# Tuning an antibody Fv against a bacterial sorting domain

The target is a bacterial secretion system C-terminal sorting domain-containing protein.

Target sequence: MYQNYPNPFNPSTTLRYSIPKESVVKLKIYNLLGKEVASLVNNSQPAGVYKYSFDGSNLSSGIYFIYLQAGDFVQTRKMTLLK

Starting Fv, with each chain numbered sequentially: VH: QVQLQQSDAELVKPGASVKISCKASGYTSTFSEIHWVKQKPEQGLEWIGYIDIKDGSIKYNEKFKGKATLTADKSSSTAYMQLNSLTSEDSAVYFCKMALPHYWGQGTTLTVSS VL: DIVMTQSQKFMSTSLGNRVSVTCKASQNVDDQVAWFQQKPGQSPKTLIYSASDRQSGVPDRFTGSGSGTDFTLTINNVQSEDLAEYFCQQQLLRPYTFGGGTKLEIK

A model of the two together, with the target as the first chain:
């Protein structure tokens, strides 16, 4: 998973990742307190490169976590919403 | 703030089973994966697996398949780990934890004795 | 499984010193490494996640660094309450795996 761009973002950013083989994928966004604020993917995806726009218009400025699970692989990245 | 409260210590005989609970309290919304970790004195920490309370997905460390069974009760925000066919090698402290935010339960000591 | 190796099992230091605890992964884990502190008789506490991000409430004298295979937890200005065992864990590929631990003693 790549760092989101732009970061910091206002109000939108692009999330990008690649999957080398078909996997069950979870792509979720959490706030600093661990509350899920978005679930962008929760299904099987074939091998490929994926991009998603994330809109933070209804969220407060602050730190958010991008959680990506693809099969047995997990990545967490921090992103900053700065309105 | 979220707290993870585990069930009390257990003293059991070999061959028995035990079920350890881990209840999330004080939460309004949380990261839904509950992970389990075994700690033996002087032998370090081992990841047992996780259960997602919301969608029911489970993953085991292969070393613990057949030994551990993970379940959850969504309505009570409680995860359970059952350990079967207990031997002295299962005597340990067992922790539940969340990864986001990072919270650990207080631990449950299991003693398996003849 | 990814093996996490903490080559020093014991370290001894004096108050106010700087110590570094090292952890080596058997393969690339990117920045997906956490550090835990465990005091005698207590549950572990998370100090660092994602190699360098400090958990809320952790003093800034604890810092994490590294990526790929080599990771370091640095404790500046060591305090008496830092008497503990320190563990690394890779969180990139399940099953998650822990280092063997490093016990810090304070003279």
């Amino acid at each position: 998973m790549y760092q989101n761009y732009p970061n910091p973002f206002n109000p939108s950013t692009t999330l990008r990742y690649s999957i080398p083989k078909e996997s069950v994928v979870k792509l979720k966004i959490y706030n600093l307190l661990g509350k899920e604020v978005a679930s962008l993917v929760n299904n099987s995806q074939p091998a490929g490169v994926y991009k998603y726009s994330f809109d933070g218009s209804n969220l407060s400025s602050g730190i958010y976590f991008i959680y990506l699970q693809a099969g047995d692989f997990v990545q967490t990245r921090k992103m900053t919403l700065l309105k | 703030q979220v707290q993870l409260q585990q069930s009390d210590a257990e003293l059991v005989k070999p061959g028995a089973s035990v079920k350890i609970s881990c209840k999330a309290s004080g939460y309004t919304s949380t990261f839904s994966e509950i992970h389990w970790v075994k700690q033996k004195p002087e032998q370090g920490l081992e990841w047992i697996g996780y259960i997602d309370i919301k969608d029911g997905s489970i993953k085991y460390n292969e070393k613990f398949k057949g030994k551990a069974t993970l379940t959850a009760d969504k309505s009570s925000s409680t995860a359970y780990m059952q350990l079967n066919s207990l031997t002295s090698e299962d005597s340990a402290v067992y922790f539940c934890k969340m990864a986001l935010p990072h919270y650990w339960g207080q631990g449950t000591t299991l003693t398996v004795s003849s | 499984d990814i093996v996490m190796t903490q080559s020093q099992k014991f370290m001894s230091t004096s108050l106010g010193n700087r110590v570094s605890v090292t952890c080596k992964a058997s393969q690339n884990v990117d920045d997906q490494v956490a550090w835990f502190q465990q005091k005698p008789g207590q549950s572990p506490k998370t100090l660092i996640y994602s190699a360098s991000d400090r958990q809320s409430g952790v003093p800034d004298r604890f810092t994490g660094s590294g990526s790929g295979t080599d990771f370091t937890l640095t404790i500046n200005n060591v305090q008496s309450e830092d008497l503990a065992e320190y563990f690394c864990q890779q969180q990139l590929l399940r099953p998650y795996t822990f280092g063997g631990g490093t016990k810090l003693e304070i003279k």

All structures and changes in binding described here are computed, not measured.

## The light-chain loops and the V74–R77 strand

The first mutant combines light-chain D to F at position 31 with L to F at position 93, and its predicted affinity trails that of the incumbent, the best design so far. D31 in CDR-L1 forms a salt bridge with target R77, while L93 in CDR-L3 rests against target D72 and F73. The mutant has no reliable pose. Losing the charge pair or crowding the target's loop could each be responsible.

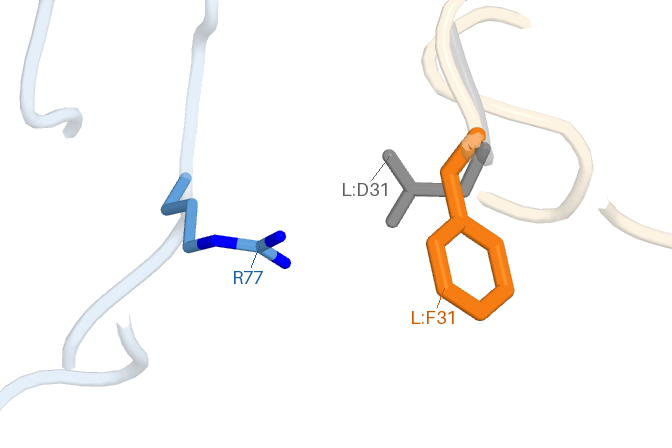
Light-chain D to F at position 31 near target R77, overlaid on the earlier pose, with the old side chain gray, the new one orange and the target blue. Here and below, any dashes link polar atoms that lie close in one sampled model; some don't hold up in repeat predictions, and the text doesn't count them.

With heavy-chain S to F at position 29 and light-chain Q to A at position 91, the binder is predicted to roughly match the incumbent. Position 29, in CDR-H1, has no lasting target contact as either residue, and position 91, in CDR-L3, only grazes target V74 before and after. Neither side chain seems to do much at the interface.

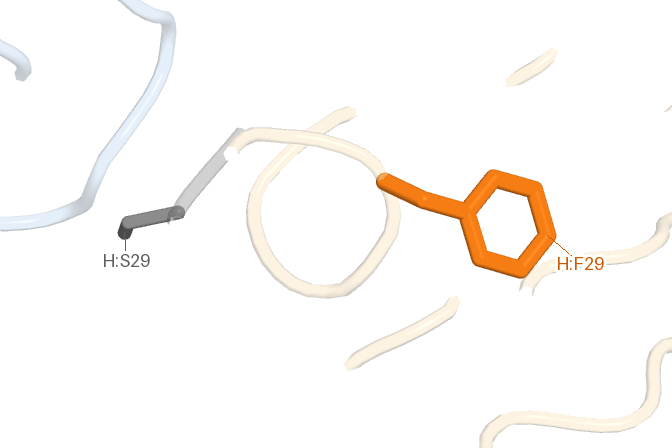
Heavy-chain S to F at position 29, with the old binder overlaid on the new pose and no target residue near enough to draw.

Introducing heavy-chain S to D at position 29 and light-chain R to S at position 94 is expected to lower binding. R94 is a busy CDR-L3 residue: it hydrogen bonds to target Y67 and Q69, lies against V74 and pairs its backbone with that of D72. Serine is too short to reproduce that reach, making it the likelier cause, though the mutant's pose is uncertain and the new aspartate may contribute.

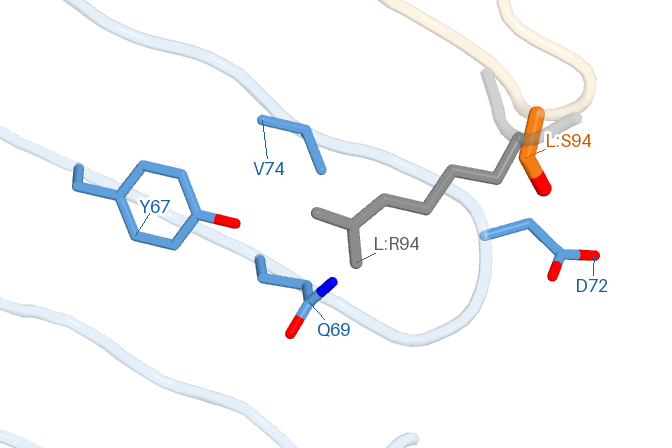
Light-chain R to S at position 94, with target Y67, Q69, D72 and V74.

Taken on its own, light-chain S to A at position 50 appears about binding-neutral in the model. This CDR-L2 residue brushes target T76 in both forms, so its hydroxyl seems dispensable at this stage.

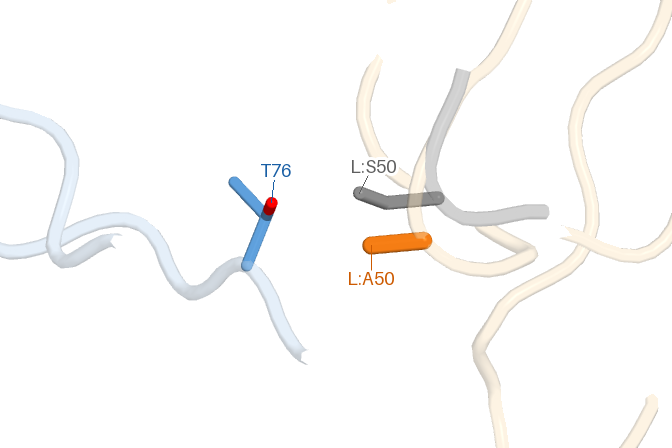
Light-chain S to A at position 50, beside target T76.

## CDR-H1 and the target's Y67

For heavy-chain T to Q at position 30 plus E to N at position 33, the computed result is far weaker binding. T30 merely skims target G34, but E33 both hydrogen bonds to target Y67 and packs against it. Asparagine is shorter and uncharged, and may be unable to hold that tyrosine. No dependable pose emerges to test the idea.

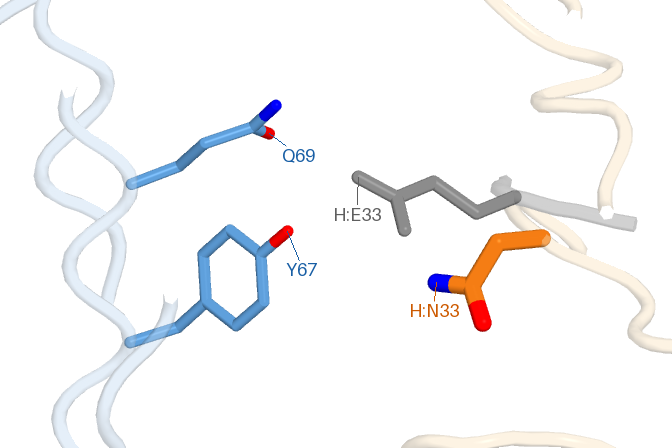
Heavy-chain E to N at position 33, with target Y67 and Q69.

## The rim of the interface and the center of CDR-L3

The predicted affinity conferred by light-chain L to V at position 92 about equals the incumbent's. L92 lies against target F73 and Q75 and makes a backbone-to-backbone hydrogen bond with V74. The shorter valine gives up the packing but keeps the bond, suggesting that leucine's side chain adds little here.

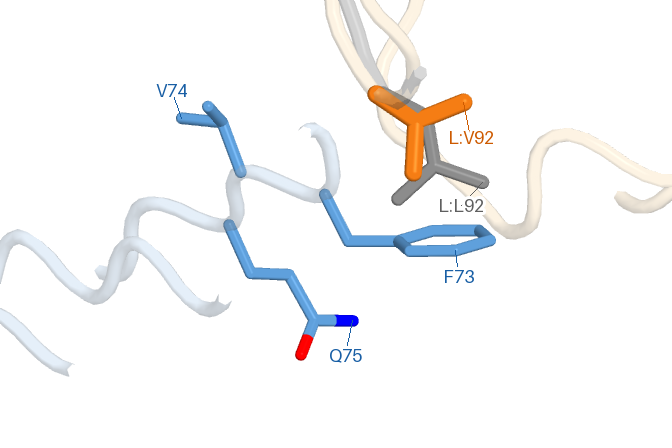
Light-chain L to V at position 92, with target F73, V74 and Q75.

With heavy-chain S to N at position 57 and light-chain D to I at position 31, the modelled binder performs much like the incumbent. The hydrogen bond from S57 in CDR-H2 to target K26 disappears, as does the salt bridge from D31 to target R77. I31 instead meets target K51. The Fv adopts a different pose, so this tie says little about the value of those polar contacts in the original one.

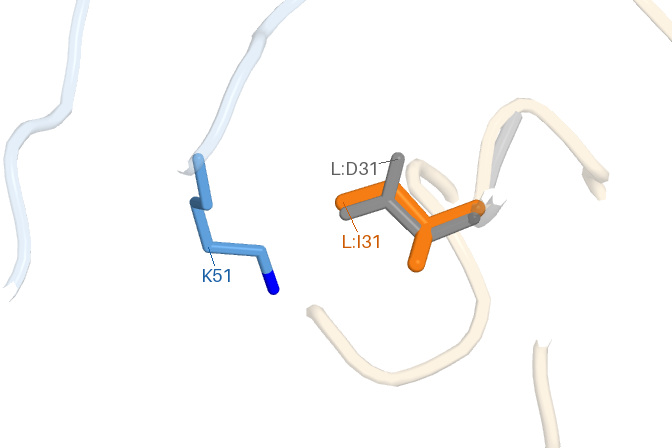
Light-chain D to I at position 31, with target K51 and the old binder overlaid on the new pose.

Introducing light-chain Q to N at position 91 should leave predicted binding essentially intact. Like glutamine and alanine, asparagine makes only glancing contact with target V74, which may explain why the choice among them matters so little.

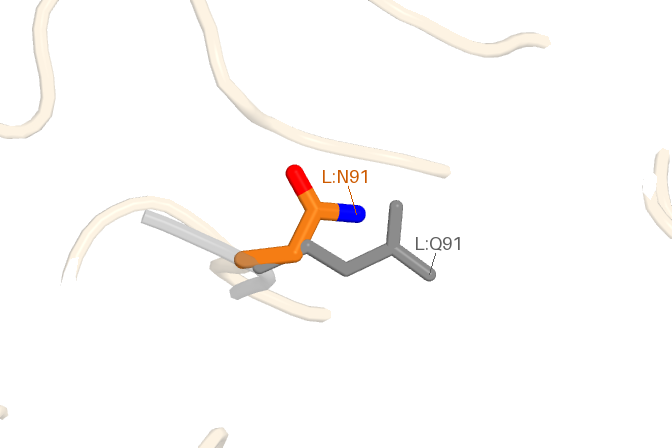
Light-chain Q to N at position 91, with no target residue close enough to show.

## CDR-L1 and the backbone of T76

Taken together, heavy-chain S to A at position 29 and light-chain Q to A at position 32 strongly disfavor binding in the model, and no clear pose remains. S29 has no stable target contact. Q32, however, lies along target Q75 and hydrogen bonds to the backbone of T76. Alanine has neither the length nor the amide for this job, so suspicion falls mainly there.

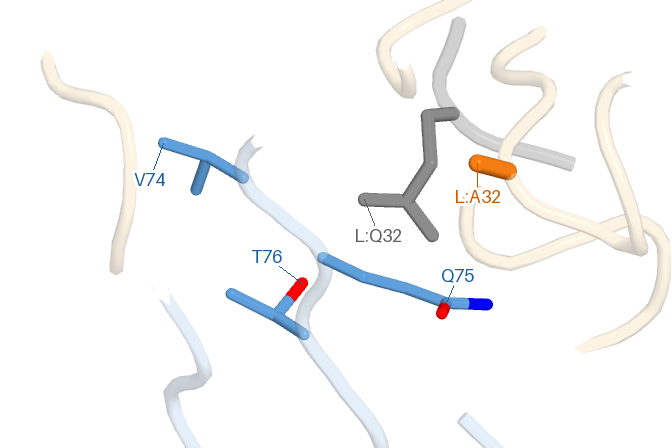
Light-chain Q to A at position 32, with target V74, Q75 and T76.

The calculation for light-chain Q to W at position 32 gives much weaker binding, again without a trustworthy pose. This time the mutation stands alone. A bulky, rigid indole probably cannot fit along target Q75 while reaching the T76 backbone. Together with the alanine mutant, this suggests that the site needs glutamine's particular shape and polarity.

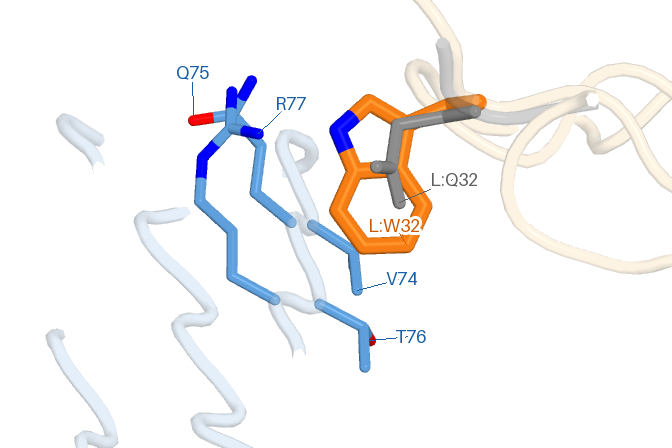
Light-chain Q to W at position 32, overlaid on the earlier pose, with target V74 through R77.

## CDR-H1 near K35 and CDR-L3 near F73

The predicted affinity conferred by heavy-chain T to D at position 28 and light-chain L to Y at position 92 exceeds that of the incumbent. T28 has no regular partner, whereas D28 just reaches target K35. Y92 keeps leucine's contacts with target F73 and Q75 and the backbone bond to V74, and heavy-chain V2 now settles against target L33.

A broad ring may cover F73 better, and an acid may suit the nearby lysine, but their contributions cannot be separated. This mutant becomes the incumbent.

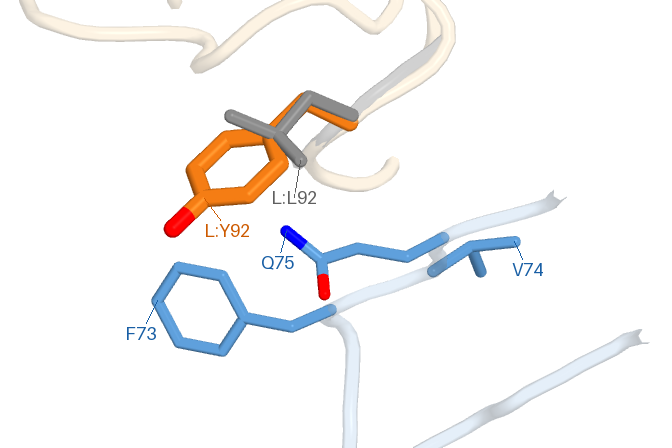
Light-chain L to Y at position 92, with target F73, V74 and Q75.

With heavy-chain T to K at position 30 and light-chain R to P at position 94, the binder is predicted to underperform the incumbent badly. Its pose is unresolved. Proline removes the side chain that reaches target Y67, Q69 and V74, and it lacks a backbone NH, which could disrupt pairing with D72. Meanwhile, T30 sits at the fringe of target G34 and K35, where another lysine might be repelled.

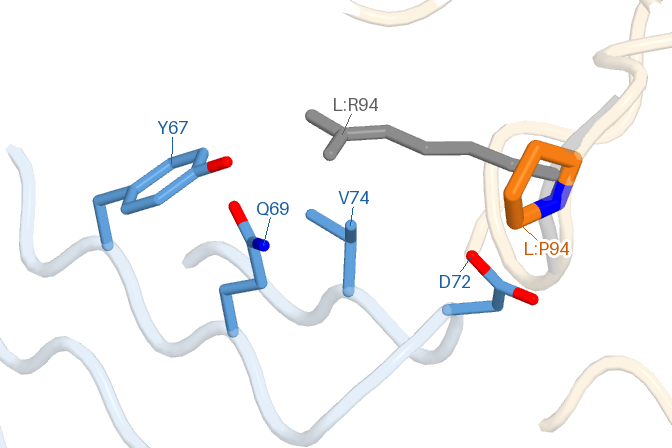
Light-chain R to P at position 94, overlaid on the earlier pose, with target Y67, Q69, D72 and V74.

## Side chains around Q75, T76 and K35

Introducing light-chain D to G at position 30 and S to H at position 50 is expected to leave binding about where it is. Glycine forfeits the hydrogen bond from D30 to target Q75. H50 goes well beyond serine's light touch, hydrogen bonding to the side chain and backbone of target T76 and packing against T76 and R77. Heavy-chain L100 also loses contact with target Y30, so gains and losses may cancel.

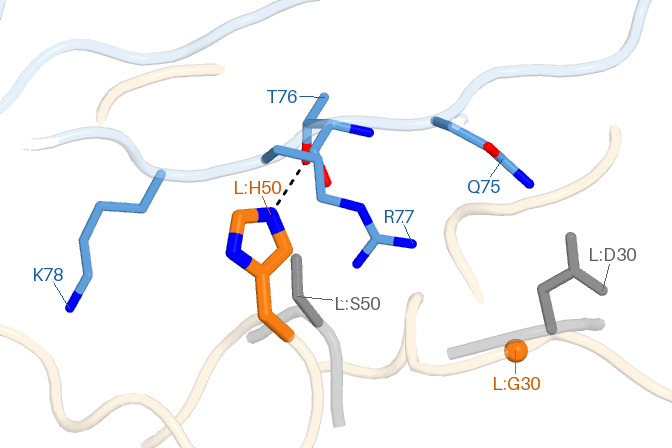
Light-chain S to H at position 50 and D to G at position 30, with target Q75 through K78.

By itself, heavy-chain T to Q at position 30 looks roughly neutral for predicted binding. The longer glutamine leans on target K35, where threonine only skims G34 and K35, but the added contact brings no clear benefit. Although the background has since changed, this points to E to N at heavy-chain position 33 as the damaging half of the earlier pair.

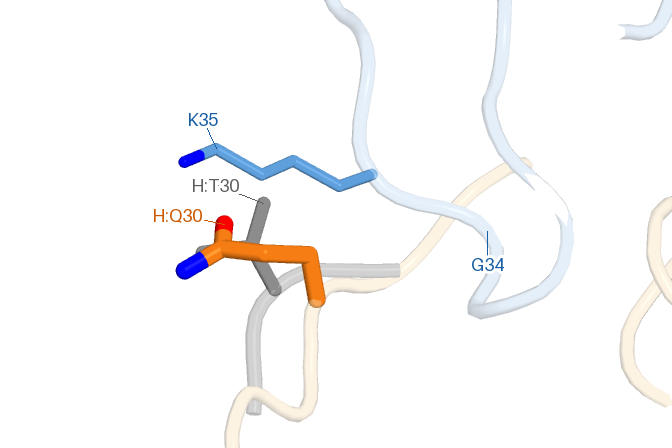
Heavy-chain T to Q at position 30, with target G34 and K35.

## The surfaces over F65, F73 and V74

Light-chain Y to K at position 49 with Y to G at position 92 yields weaker computed binding. Framework residue Y49 packs against target F65, which lysine hardly reaches. G92 retains the backbone bond to target V74 but has no side chain to cover F73 and Q75.

Light-chain R94 and Y96 gain packing on target D72 and V74, respectively, while heavy-chain V2, S32 and E33 lose theirs on L33, Y30 and Y67. Removing either ring might unsettle the fit, though valine's earlier tie shows that packing at 92 is not always needed.

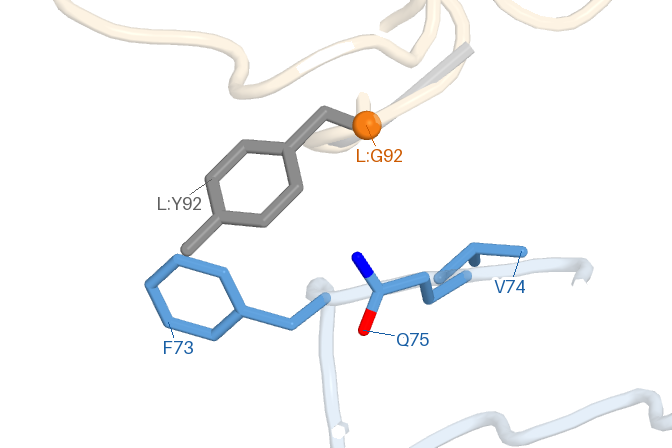
Light-chain Y to G at position 92, with target F73, V74 and Q75.

The modelled affinity conferred by heavy-chain H to G at position 102 and light-chain Y to F at position 49 surpasses the incumbent's. Position 102, in CDR-H3, has no persistent target contact either way. F49 keeps the ring against target F65, and light-chain R94 and Y96 pick up packing on target D72 and V74.

Dropping a hydroxyl may suit the hydrophobic patch, or glycine may let the loop relax. The new packing also appeared in the previous mutant, so it cannot explain the gain alone. Both mutations carry forward.

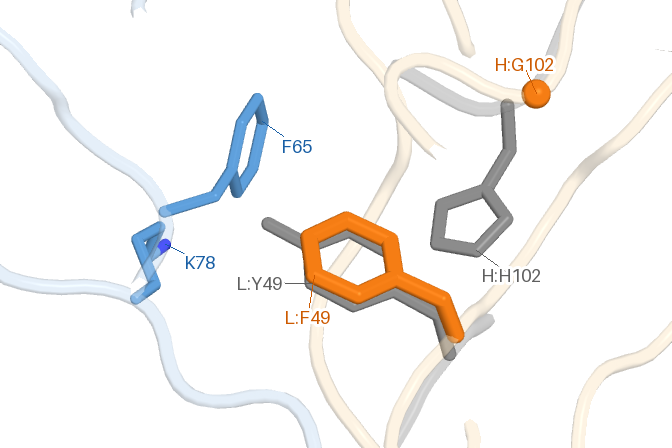
Light-chain Y to F at position 49 and heavy-chain H to G at position 102, with target F65 and K78.

With light-chain Y to F at position 96, the binder is predicted to outbind the incumbent, and takes its place. Both rings pack against target V74 from CDR-L3, and the missing hydroxyl may make this nonpolar contact easier to bury. Heavy-chain P101 now reaches target F65. Light-chain R94 gives up its hydrogen bond to target Y67 and its packing on V74, and gains a bond to the G71 backbone.

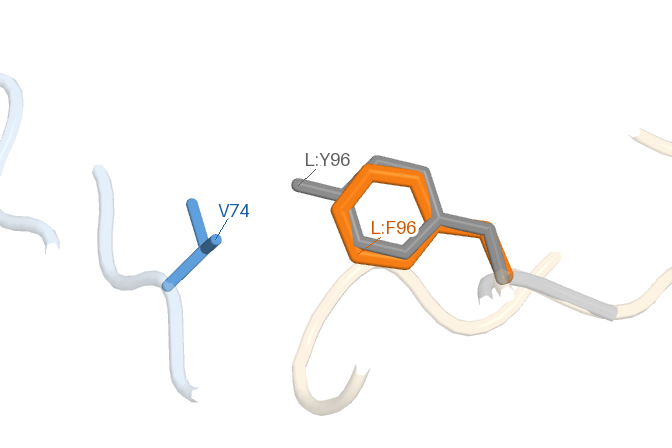
Light-chain Y to F at position 96, beside target V74.

Introducing heavy-chain S to Q at position 29 and light-chain F to I at position 96 is predicted to lower binding sharply. Position 29 remains without a steady partner, while I96 loses the ring's contact with target V74. Light-chain R94 returns to Y67 and V74, but other links go: heavy-chain S32 to the target G34 backbone, heavy-chain L100 to F65, and light-chain S50 to the T76 backbone. Isoleucine probably fills this space too poorly to keep both chains seated, though it is not tested alone.

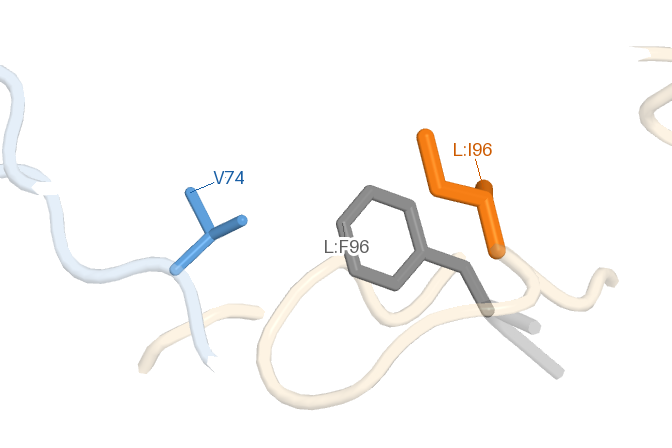
Light-chain F to I at position 96, beside target V74.

## The whole interface

The best design keeps heavy-chain D28 and G102 and light-chain F49, Y92 and F96. It has a confidently modelled interface and is predicted to bind far better than the starting Fv.

Final sequence: VH: QVQLQQSDAELVKPGASVKISCKASGYDSTFSEIHWVKQKPEQGLEWIGYIDIKDGSIKYNEKFKGKATLTADKSSSTAYMQLNSLTSEDSAVYFCKMALPGYWGQGTTLTVSS VL: DIVMTQSQKFMSTSLGNRVSVTCKASQNVDDQVAWFQQKPGQSPKTLIFSASDRQSGVPDRFTGSGSGTDFTLTINNVQSEDLAEYFCQQQYLRPFTFGGGTKLEIK

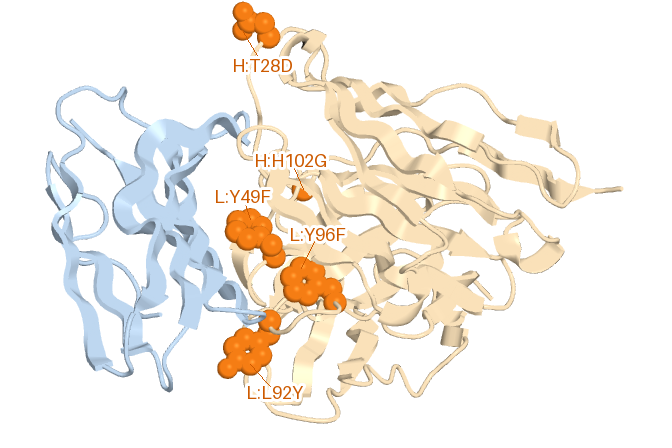
The final complex, with the target pale blue, the binder pale orange and side chains that differ from the start as orange spheres.

## What this target wants

The predictions favor rings against the target's hydrophobic strand residues: light-chain F96 on V74, F49 on F65 and Y92 over F73. The evidence is cleanest at 96, where phenylalanine alone improves on tyrosine. Heavy-chain L100 and P101 add nonpolar cover around target F65 and L33.

They also favor keeping long polar side chains at key sites: light-chain Q32 for the target's T76 backbone, light-chain R94 for Q69 and the G71–D72 loop, and heavy-chain E33 for Y67 and Q69. Backbone bonds from light-chain 92 and 94 tie CDR-L3 to target V74 and D72.

Around this core, the model pairs heavy-chain D52 and D55 with target K28, D55 with K26, K54 with E36 and K59 with D72, plus light-chain D31 with target R77. None of these salt bridges is tested in isolation. Heavy-chain 30 and light-chain 50 and 91 tolerate modest substitutions.

The changes to avoid, by these predictions, are shrinking or enlarging light-chain Q32, shortening heavy-chain E33, replacing light-chain R94 with serine or proline, and removing the rings at light-chain 49 and 96. Most of these warnings come from paired mutations, and tryptophan at light-chain 32 is the firmest.